Q: What is the target?

A: A bacterial transcriptional regulator, possibly just one domain of it. The site is a set of strands and neighbouring loops, where a 66-residue minibinder meets both nonpolar and charged side chains.

Q: The target sequence is MDSKMPEIARFYGIVIKLFFGDHPPPHFHAVYGEHIGLFNIDTMEMIEGDLPGRARKLVNEWATMYQSELKEMWNKQEFHNLPPLD

The starting binder is QPKLSEKEIIDAIIKEAKVERFDQENFAVYAFEALRAWREINGASGKVQQRLFKEALKRYKELMAQ

Predicted starting complex, target first:
């Protein structure tokens, strides 16, 4: 992982990324075309952004499955790929 | 931190992204966060932030296509 913003997962045109050294609260970004959403890892609410409703639902579904892993990666600042949403 | 104009913040974002050689997805994350910080410094609205974000995305995509 040489990137400052490593890709964690990719599914249905959505790319999940973390940002090294970013500010609290723990969060990740979901990129979907020209849209982006900033999600709180603890609450799974979209803090900011404009993801279409279907993309936001897919992100929430995926992130809920991997919440523990997302929290761990954020806390350790050690990032690795996670499985895509089926 | 000096207040940057709308043009100046987009120019700065593009300049940094070229130095870092961001792909399009990395650019989106970087630009979004840079514009969030700029919005707070300048007291701008979320609508202004979103407009500039789309403008920055378009400009970077055009540059990478050259």
């Amino acid at each position: 992982m040489d990137s400052k913003m490593p890709e964690i997962a990719r599914f249905y045109g959505i790319v999940i990324k973390l940002f090294f050294g970013d500010h609290p609260p723990p969060h990740f970004h979901a990129v979907y075309g020209e849209h982006i959403g900033l999600f709180n890892i603890d609450t799974m609410e979209m803090i900011e952004g404009d993801l279409p409703g279907r993309a936001r639902k897919l992100v929430n579904e995926w992130a809920t499955m991997y919440q523990s892993e997302l929290k761990e990666m954020w806390n350790k600042q050690e990032f690795h790929n996670l499985p895509p949403l089926d | 931190q000096p207040k940057l104009s709308e043009k100046e913040i987009i120019d700065a974002i593009i300049k940094e992204a070229k130095v870092e050689r961001f792909d399009q997805e990395n650019f989106a994350v970087y630009a979004f966060e840079a514009l969030r910080a700029w919005r707070e410094i300048n007291g701008a609205s979320g609508k202004v932030q979103q407009r500039l974000f789309k403008e920055a995305l378009k400009r970077y995509k055009e540059l990478m296509a050259q």

How do they fit together?

A: Every structure and binding outcome here is computed, and none of these binders has been made or measured. The binder's second helix lies across target M5, K17, F19, H29, I36 and L38, while its third reaches target E34, I36 and D50. Each candidate is compared with the template, the best design so far, which is initially the starting binder.

Q: What happens with the binder swaps F32->H and Q50->R?

A: F32, in the second helix, rests against target I36, L38, E48 and G49; Q50, in the third, hydrogen-bonds to target D50. Predicted binding is about the same, so the template stays. H32 keeps I36 and L38 and hydrogen-bonds to E48, while R50 finds no lasting partner. Gains and losses may cancel.

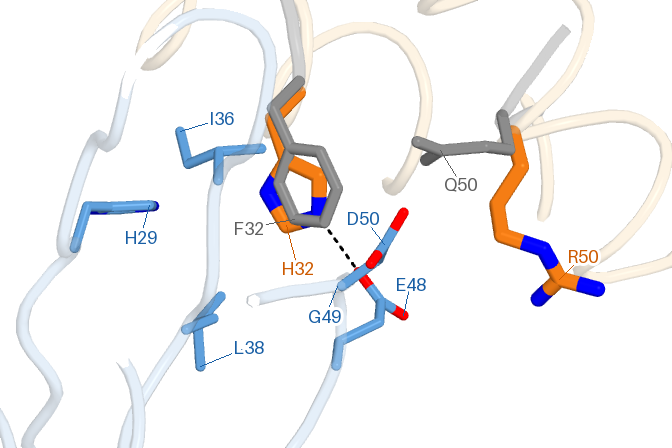
F32->H and Q50->R, with old side chains gray, new ones orange, and target residues including I36, E48 and D50 blue. Here and below, any dashes link polar atoms that lie close in one sampled model; some don't hold up in repeat predictions, and the text doesn't count them.

Q: And N26->L with V29->N?

A: Both sit in the second helix. N26 touches target M5 and hydrogen-bonds to K17, and V29 nestles among target M5, K17, F19 and H29. Predicted binding is far weaker, and the binder cannot be placed reliably. A polar amide may suit valine's largely nonpolar surroundings poorly, though this pair cannot separate the swaps.

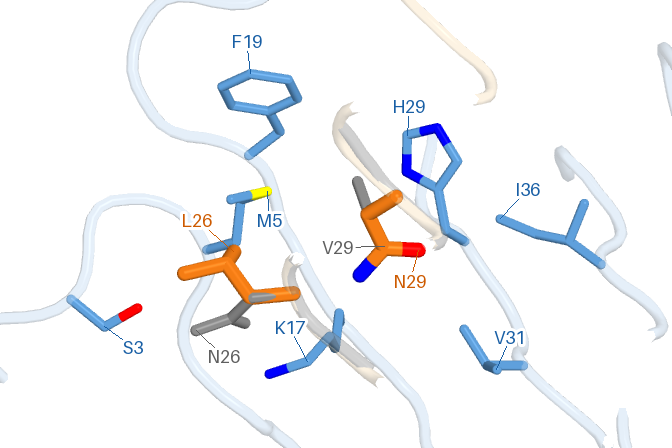
N26->L and V29->N laid onto the template's pose, near target M5, K17, F19 and H29.

Q: What about V29->Y alone?

A: This replaces the valine between those same target residues. The candidate has far weaker predicted binding and no dependable bound arrangement. Tyrosine is probably too large for the space.

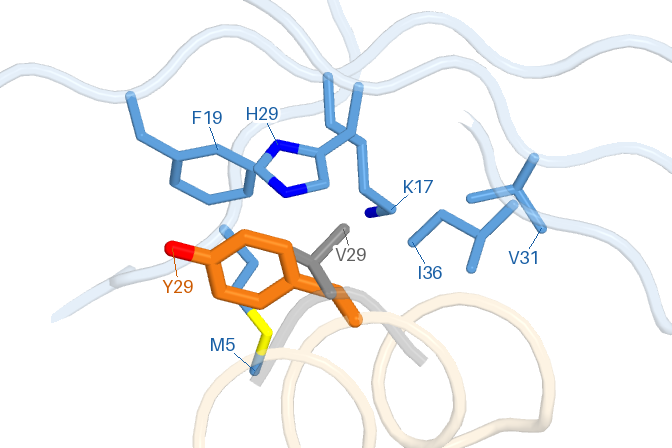
V29->Y among target M5, K17, F19 and H29.

Q: How do F22->H and Y30->Q fare?

A: F22, in a binder loop, and Y30, in the second helix, both lean on target M5. Predicted binding hardly changes. Q30 still reaches M5, but H22 has no stable contact, suggesting that neither original ring is essential.

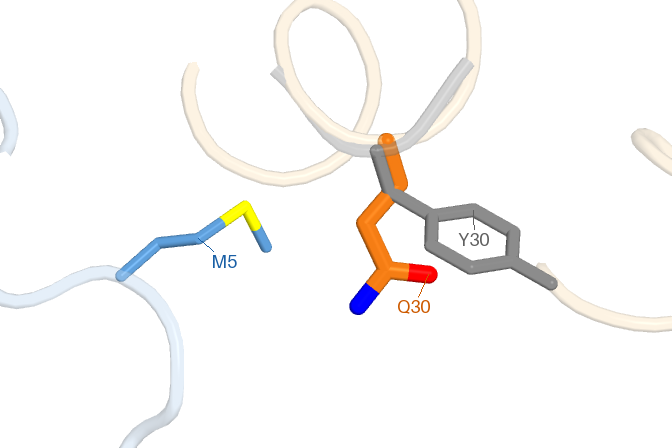
Y30->Q beside target M5.

Q: What does L57->S do?

A: L57, in the third helix, lies against target E34. The swap leaves predicted binding about level. Serine gives up that contact, which apparently contributes little here.

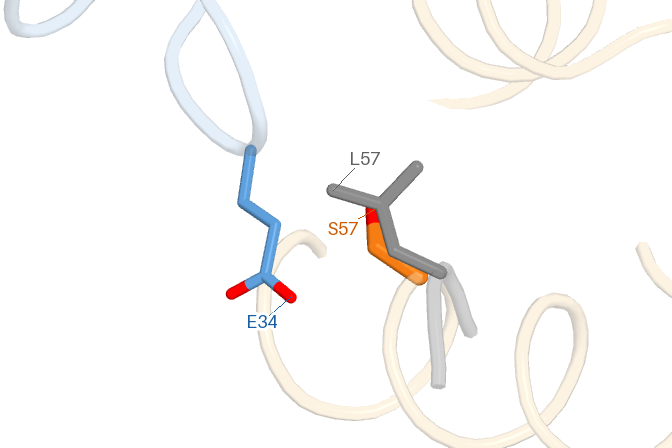
L57->S beside target E34.

Q: Suppose N26->L comes with L57->N?

A: N26 meets target M5 and K17, and L57 meets target E34. Predicted binding is weaker. L26 touches target D2 and M5 without the K17 hydrogen bond, and N57 only grazes target G33 and E34. Binder F22 and Y30 also lose M5, and V29 loses target F19, so the second helix may sit less snugly.

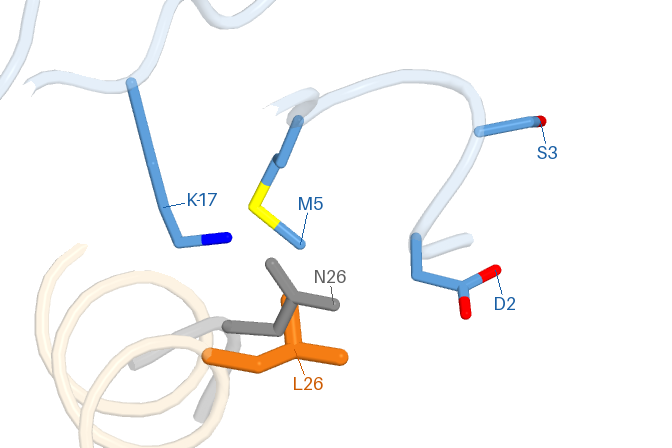
N26->L near target D2, M5 and K17.

Q: What about F32->K and F53->R?

A: F32 covers target I36, L38, E48 and G49, and F53, in the third helix, also touches I36. Here predicted binding is much weaker, with no trustworthy placement. Putting charges around the nonpolar I36 is a plausible cause, although either swap could dominate.

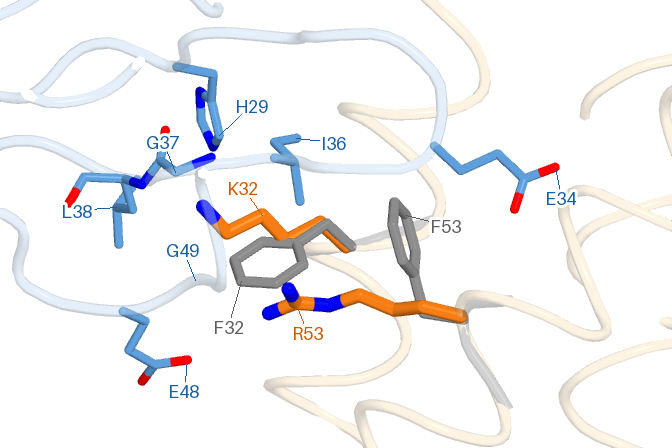
F32->K and F53->R laid onto the template's pose, near target I36, L38 and E48.

Q: And E25->M with K54->N?

A: E25, in the second helix, forms a salt bridge with target R10 and touches V15; K54, in the third, just brushes target D50. The pair weakens predicted binding. M25 lies against target V15, K17 and V31, N54 has no regular partner, and binder Q50 loses its bond to D50. Removing the negative charge near R10 may contribute.

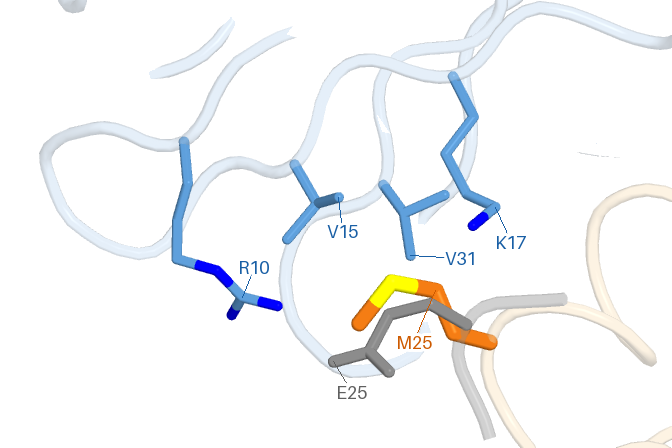
E25->M near target R10, V15, K17 and V31.

Q: What follows from Y30->D?

A: Y30 rests on target M5. Predicted binding stays much as it is. D30 makes no lasting contact, binder F22 and N26 lose M5, and N26 loses its bond to target K17, so that bond seems dispensable. New contacts may compensate, including a hydrogen bond from binder Q24 to the backbone of target G33.

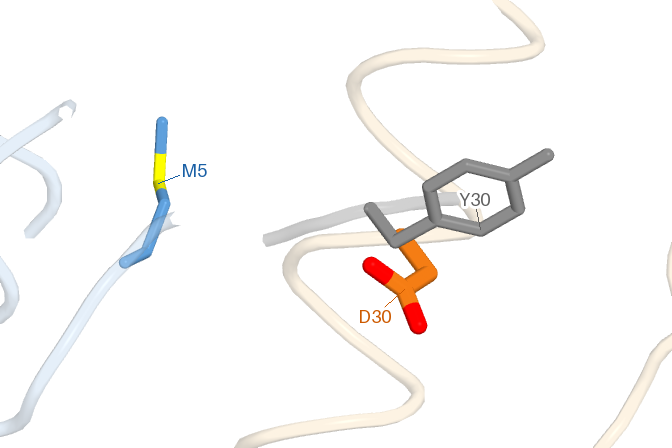
Y30->D beside target M5.

Q: How about E25->D?

A: E25 pairs with target R10 and touches V15. There is little change in predicted binding. The shorter aspartate loses V15 but keeps the salt bridge, so either acid appears to serve.

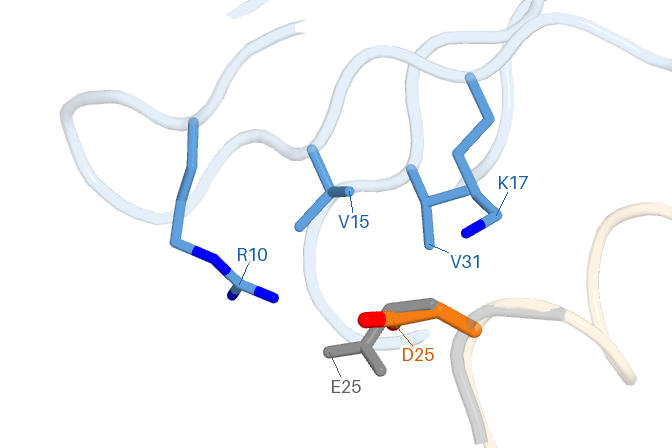
E25->D near target R10 and V15.

Q: What does V29->N do by itself?

A: V29 sits among target M5, K17, F19 and H29. Predicted binding becomes far weaker, and no convincing complex emerges. This swap alone is enough, probably because burying an amide costs it hydrogen bonds to water.

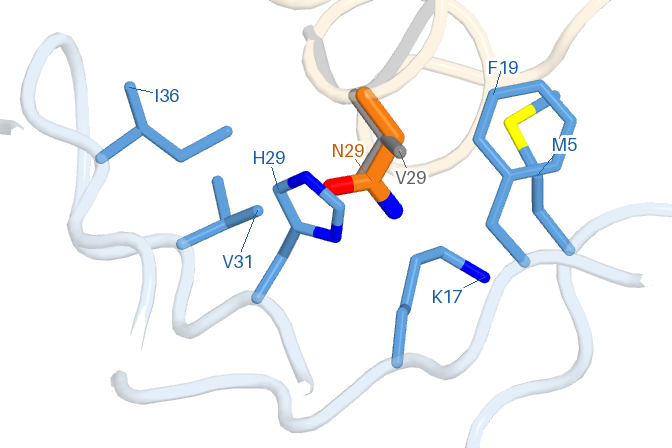
V29->N laid onto the template's pose, among target M5, K17, F19 and H29.

Q: And F53->L with L57->V?

A: These third-helix residues touch target I36 and E34, respectively. The result is weaker predicted binding. Both smaller replacements keep their partners, and although binder Q50 loses its bond to target D50, the contacts offer no clear explanation.

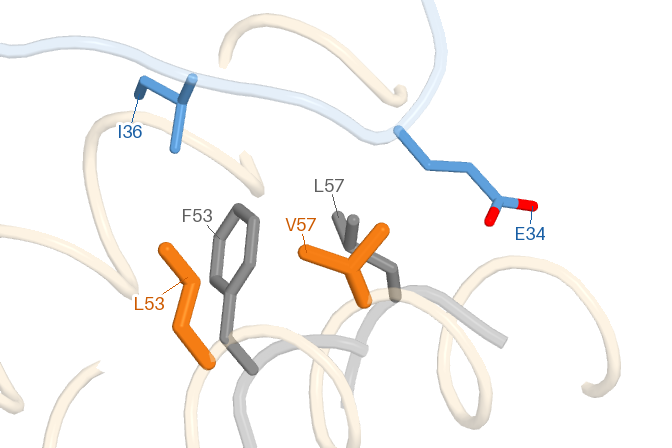
F53->L and L57->V beside target I36 and E34.

Q: What about A28->D with V29->Y?

A: A28, in the second helix, lightly brushes target V31 and I36, while V29 contacts target M5, K17, F19 and H29. Predicted binding is far weaker, leaving the binder's position uncertain. V29->Y does that alone, so this says little about the aspartate.

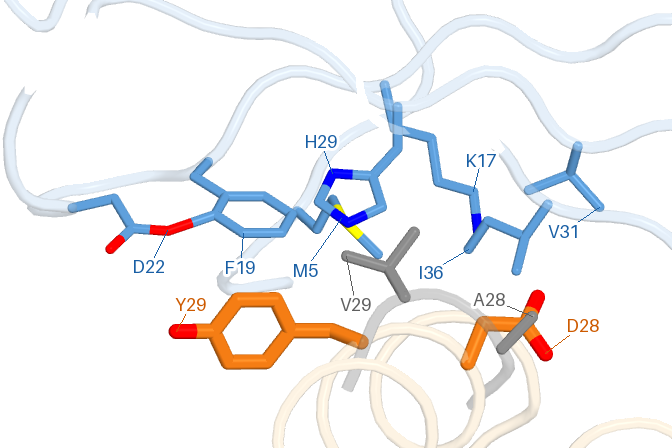
A28->D and V29->Y near target F19, H29, V31 and I36.

Q: How does Q24->R fare?

A: Q24, early in the second helix, has no consistent target contact. Predicted binding is stronger, and this candidate becomes the template. R24 lies against target G33 and hydrogen-bonds to its backbone. Arginine's reach probably helps secure that loop, even though binder E25 loses its salt bridge to target R10.

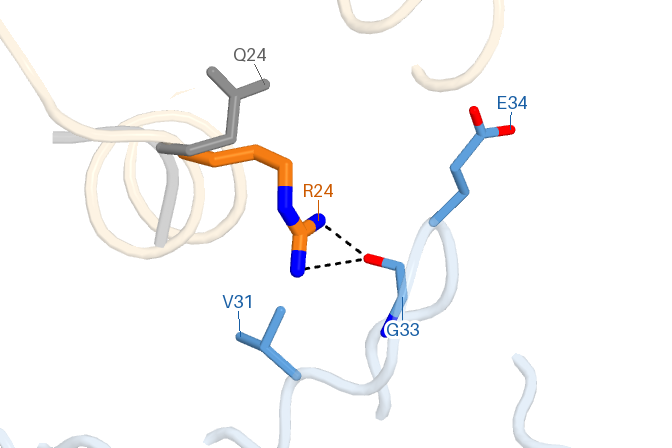
Q24->R near target V31, G33 and E34.

Q: What happens with A28->Q and F32->M?

A: In this template A28 touches target V31, and F32 covers target I36, L38, E48 and G49. Together they give stronger predicted binding, and both swaps join R24 in the template. Q28 touches target E34 and hydrogen-bonds to the backbone of G33, E34 and H35. M32 keeps I36. Binder E25 regains its bridge to target R10, while binder R36 loses its bridge to E48. The longer side chain at 28 may explain the gain, but neither swap is isolated.

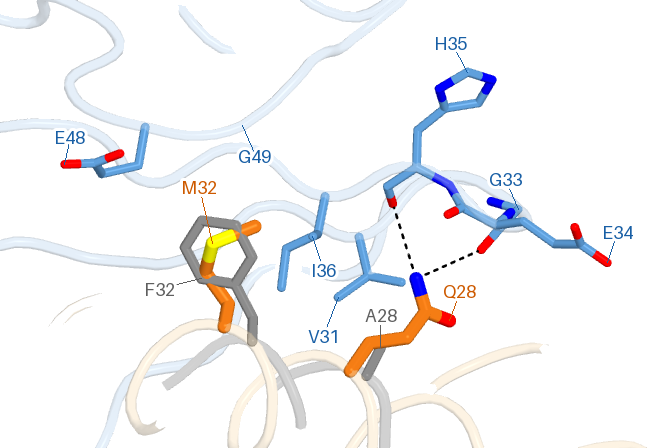
A28->Q and F32->M near target G33, E34, H35 and I36.

Q: And L57->V on its own?

A: L57 still lies against target E34. Predicted binding comes out weaker, so leucine stays. Valine keeps the contact, leaving the loss unexplained. Since serine is tolerated in the starting binder, size alone seems an unlikely cause; valine's branching near the backbone may suit the helix poorly.

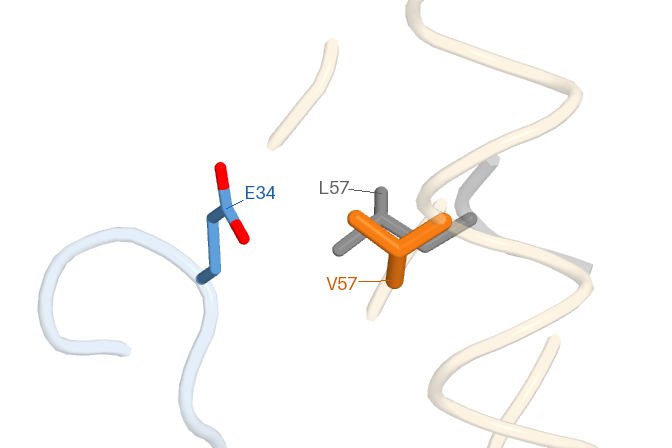
L57->V beside target E34.

Q: What about Q28->M and Q50->M?

A: Q28 bonds to the target backbone from G33 to H35, and Q50 now only skims target G49 and D50. This candidate shows stronger predicted binding and becomes the template. M28 nestles against target V31, E34, H35 and I36, and M50 lies along E48, G49 and D50. Close packing by flexible, nonpolar chains may outweigh the lost hydrogen bonds, though each swap's share is unknown.

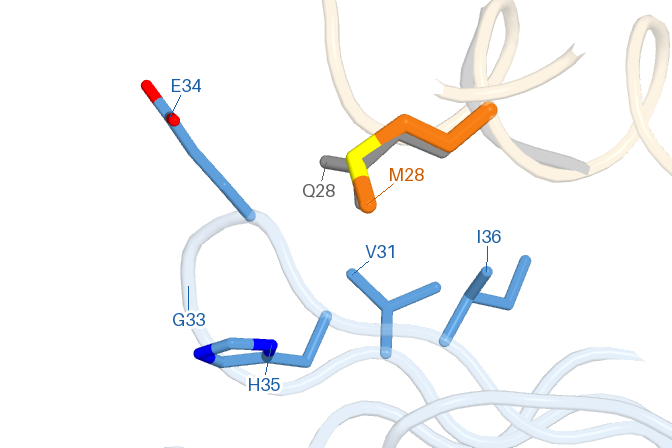
Q28->M near target V31, E34, H35 and I36.

Q: How do M28->L and M32->F fare?

A: M28 spans target V31, E34, H35 and I36, and M32 now meets target I36, L38 and E48. Predicted binding is far weaker, and neither swap is kept. L28 retains only E34, while F32 regains its earlier contacts. Binder R24 loses its bond to target G33, and M50 loses target E48 and G49. A branched chain and a rigid ring may fit together here less easily than the methionines.

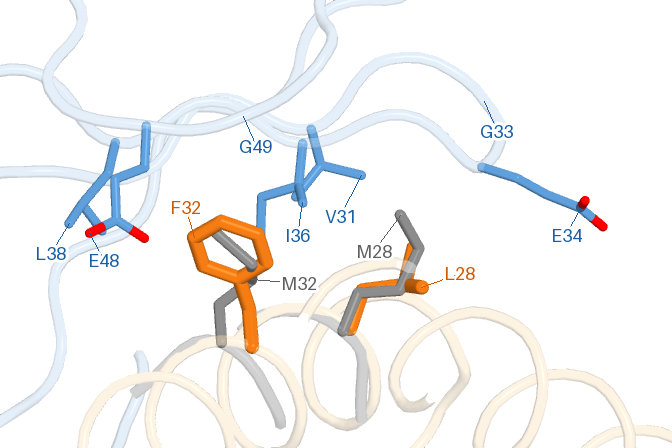
M28->L and M32->F near target V31, E34, I36 and L38.

Q: Which design is best overall?

A: The one carrying Q24->R, A28->M, F32->M and Q50->M. Its predicted binding is far stronger than the starting binder's, and its interface is modelled with confidence.

Its sequence is QPKLSEKEIIDAIIKEAKVERFDRENFMVYAMEALRAWREINGASGKVQMRLFKEALKRYKELMAQ

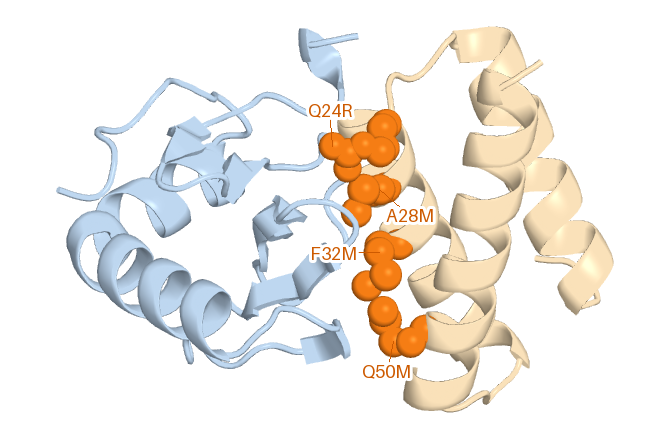
The final complex, with the target pale blue, the binder pale orange and side chains that differ from the start as orange spheres.

Q: What does this target want from a binder?

A: The predictions favor a small nonpolar side chain, valine, at binder position 29, among target M5, K17, F19 and H29. They favor methionines at 28, 32 and 50 as a set, covering the surface around target I36 and E48 to D50, and arginine at 24 reaching the target's G33 backbone. They also support keeping an acid at 25 near target R10 and, less directly, phenylalanine at 53 against I36. Binder E33, R39 and K61 make polar links to target H27 and H29, E48, and E34, respectively, but no swap probes their worth. Binder positions 22 and 30 appear tolerant.

The predictions disfavor tyrosine or asparagine at 29 and valine at 57. They also count against positive charges at 32 and 53 together, and against leucine at 28 combined with phenylalanine at 32.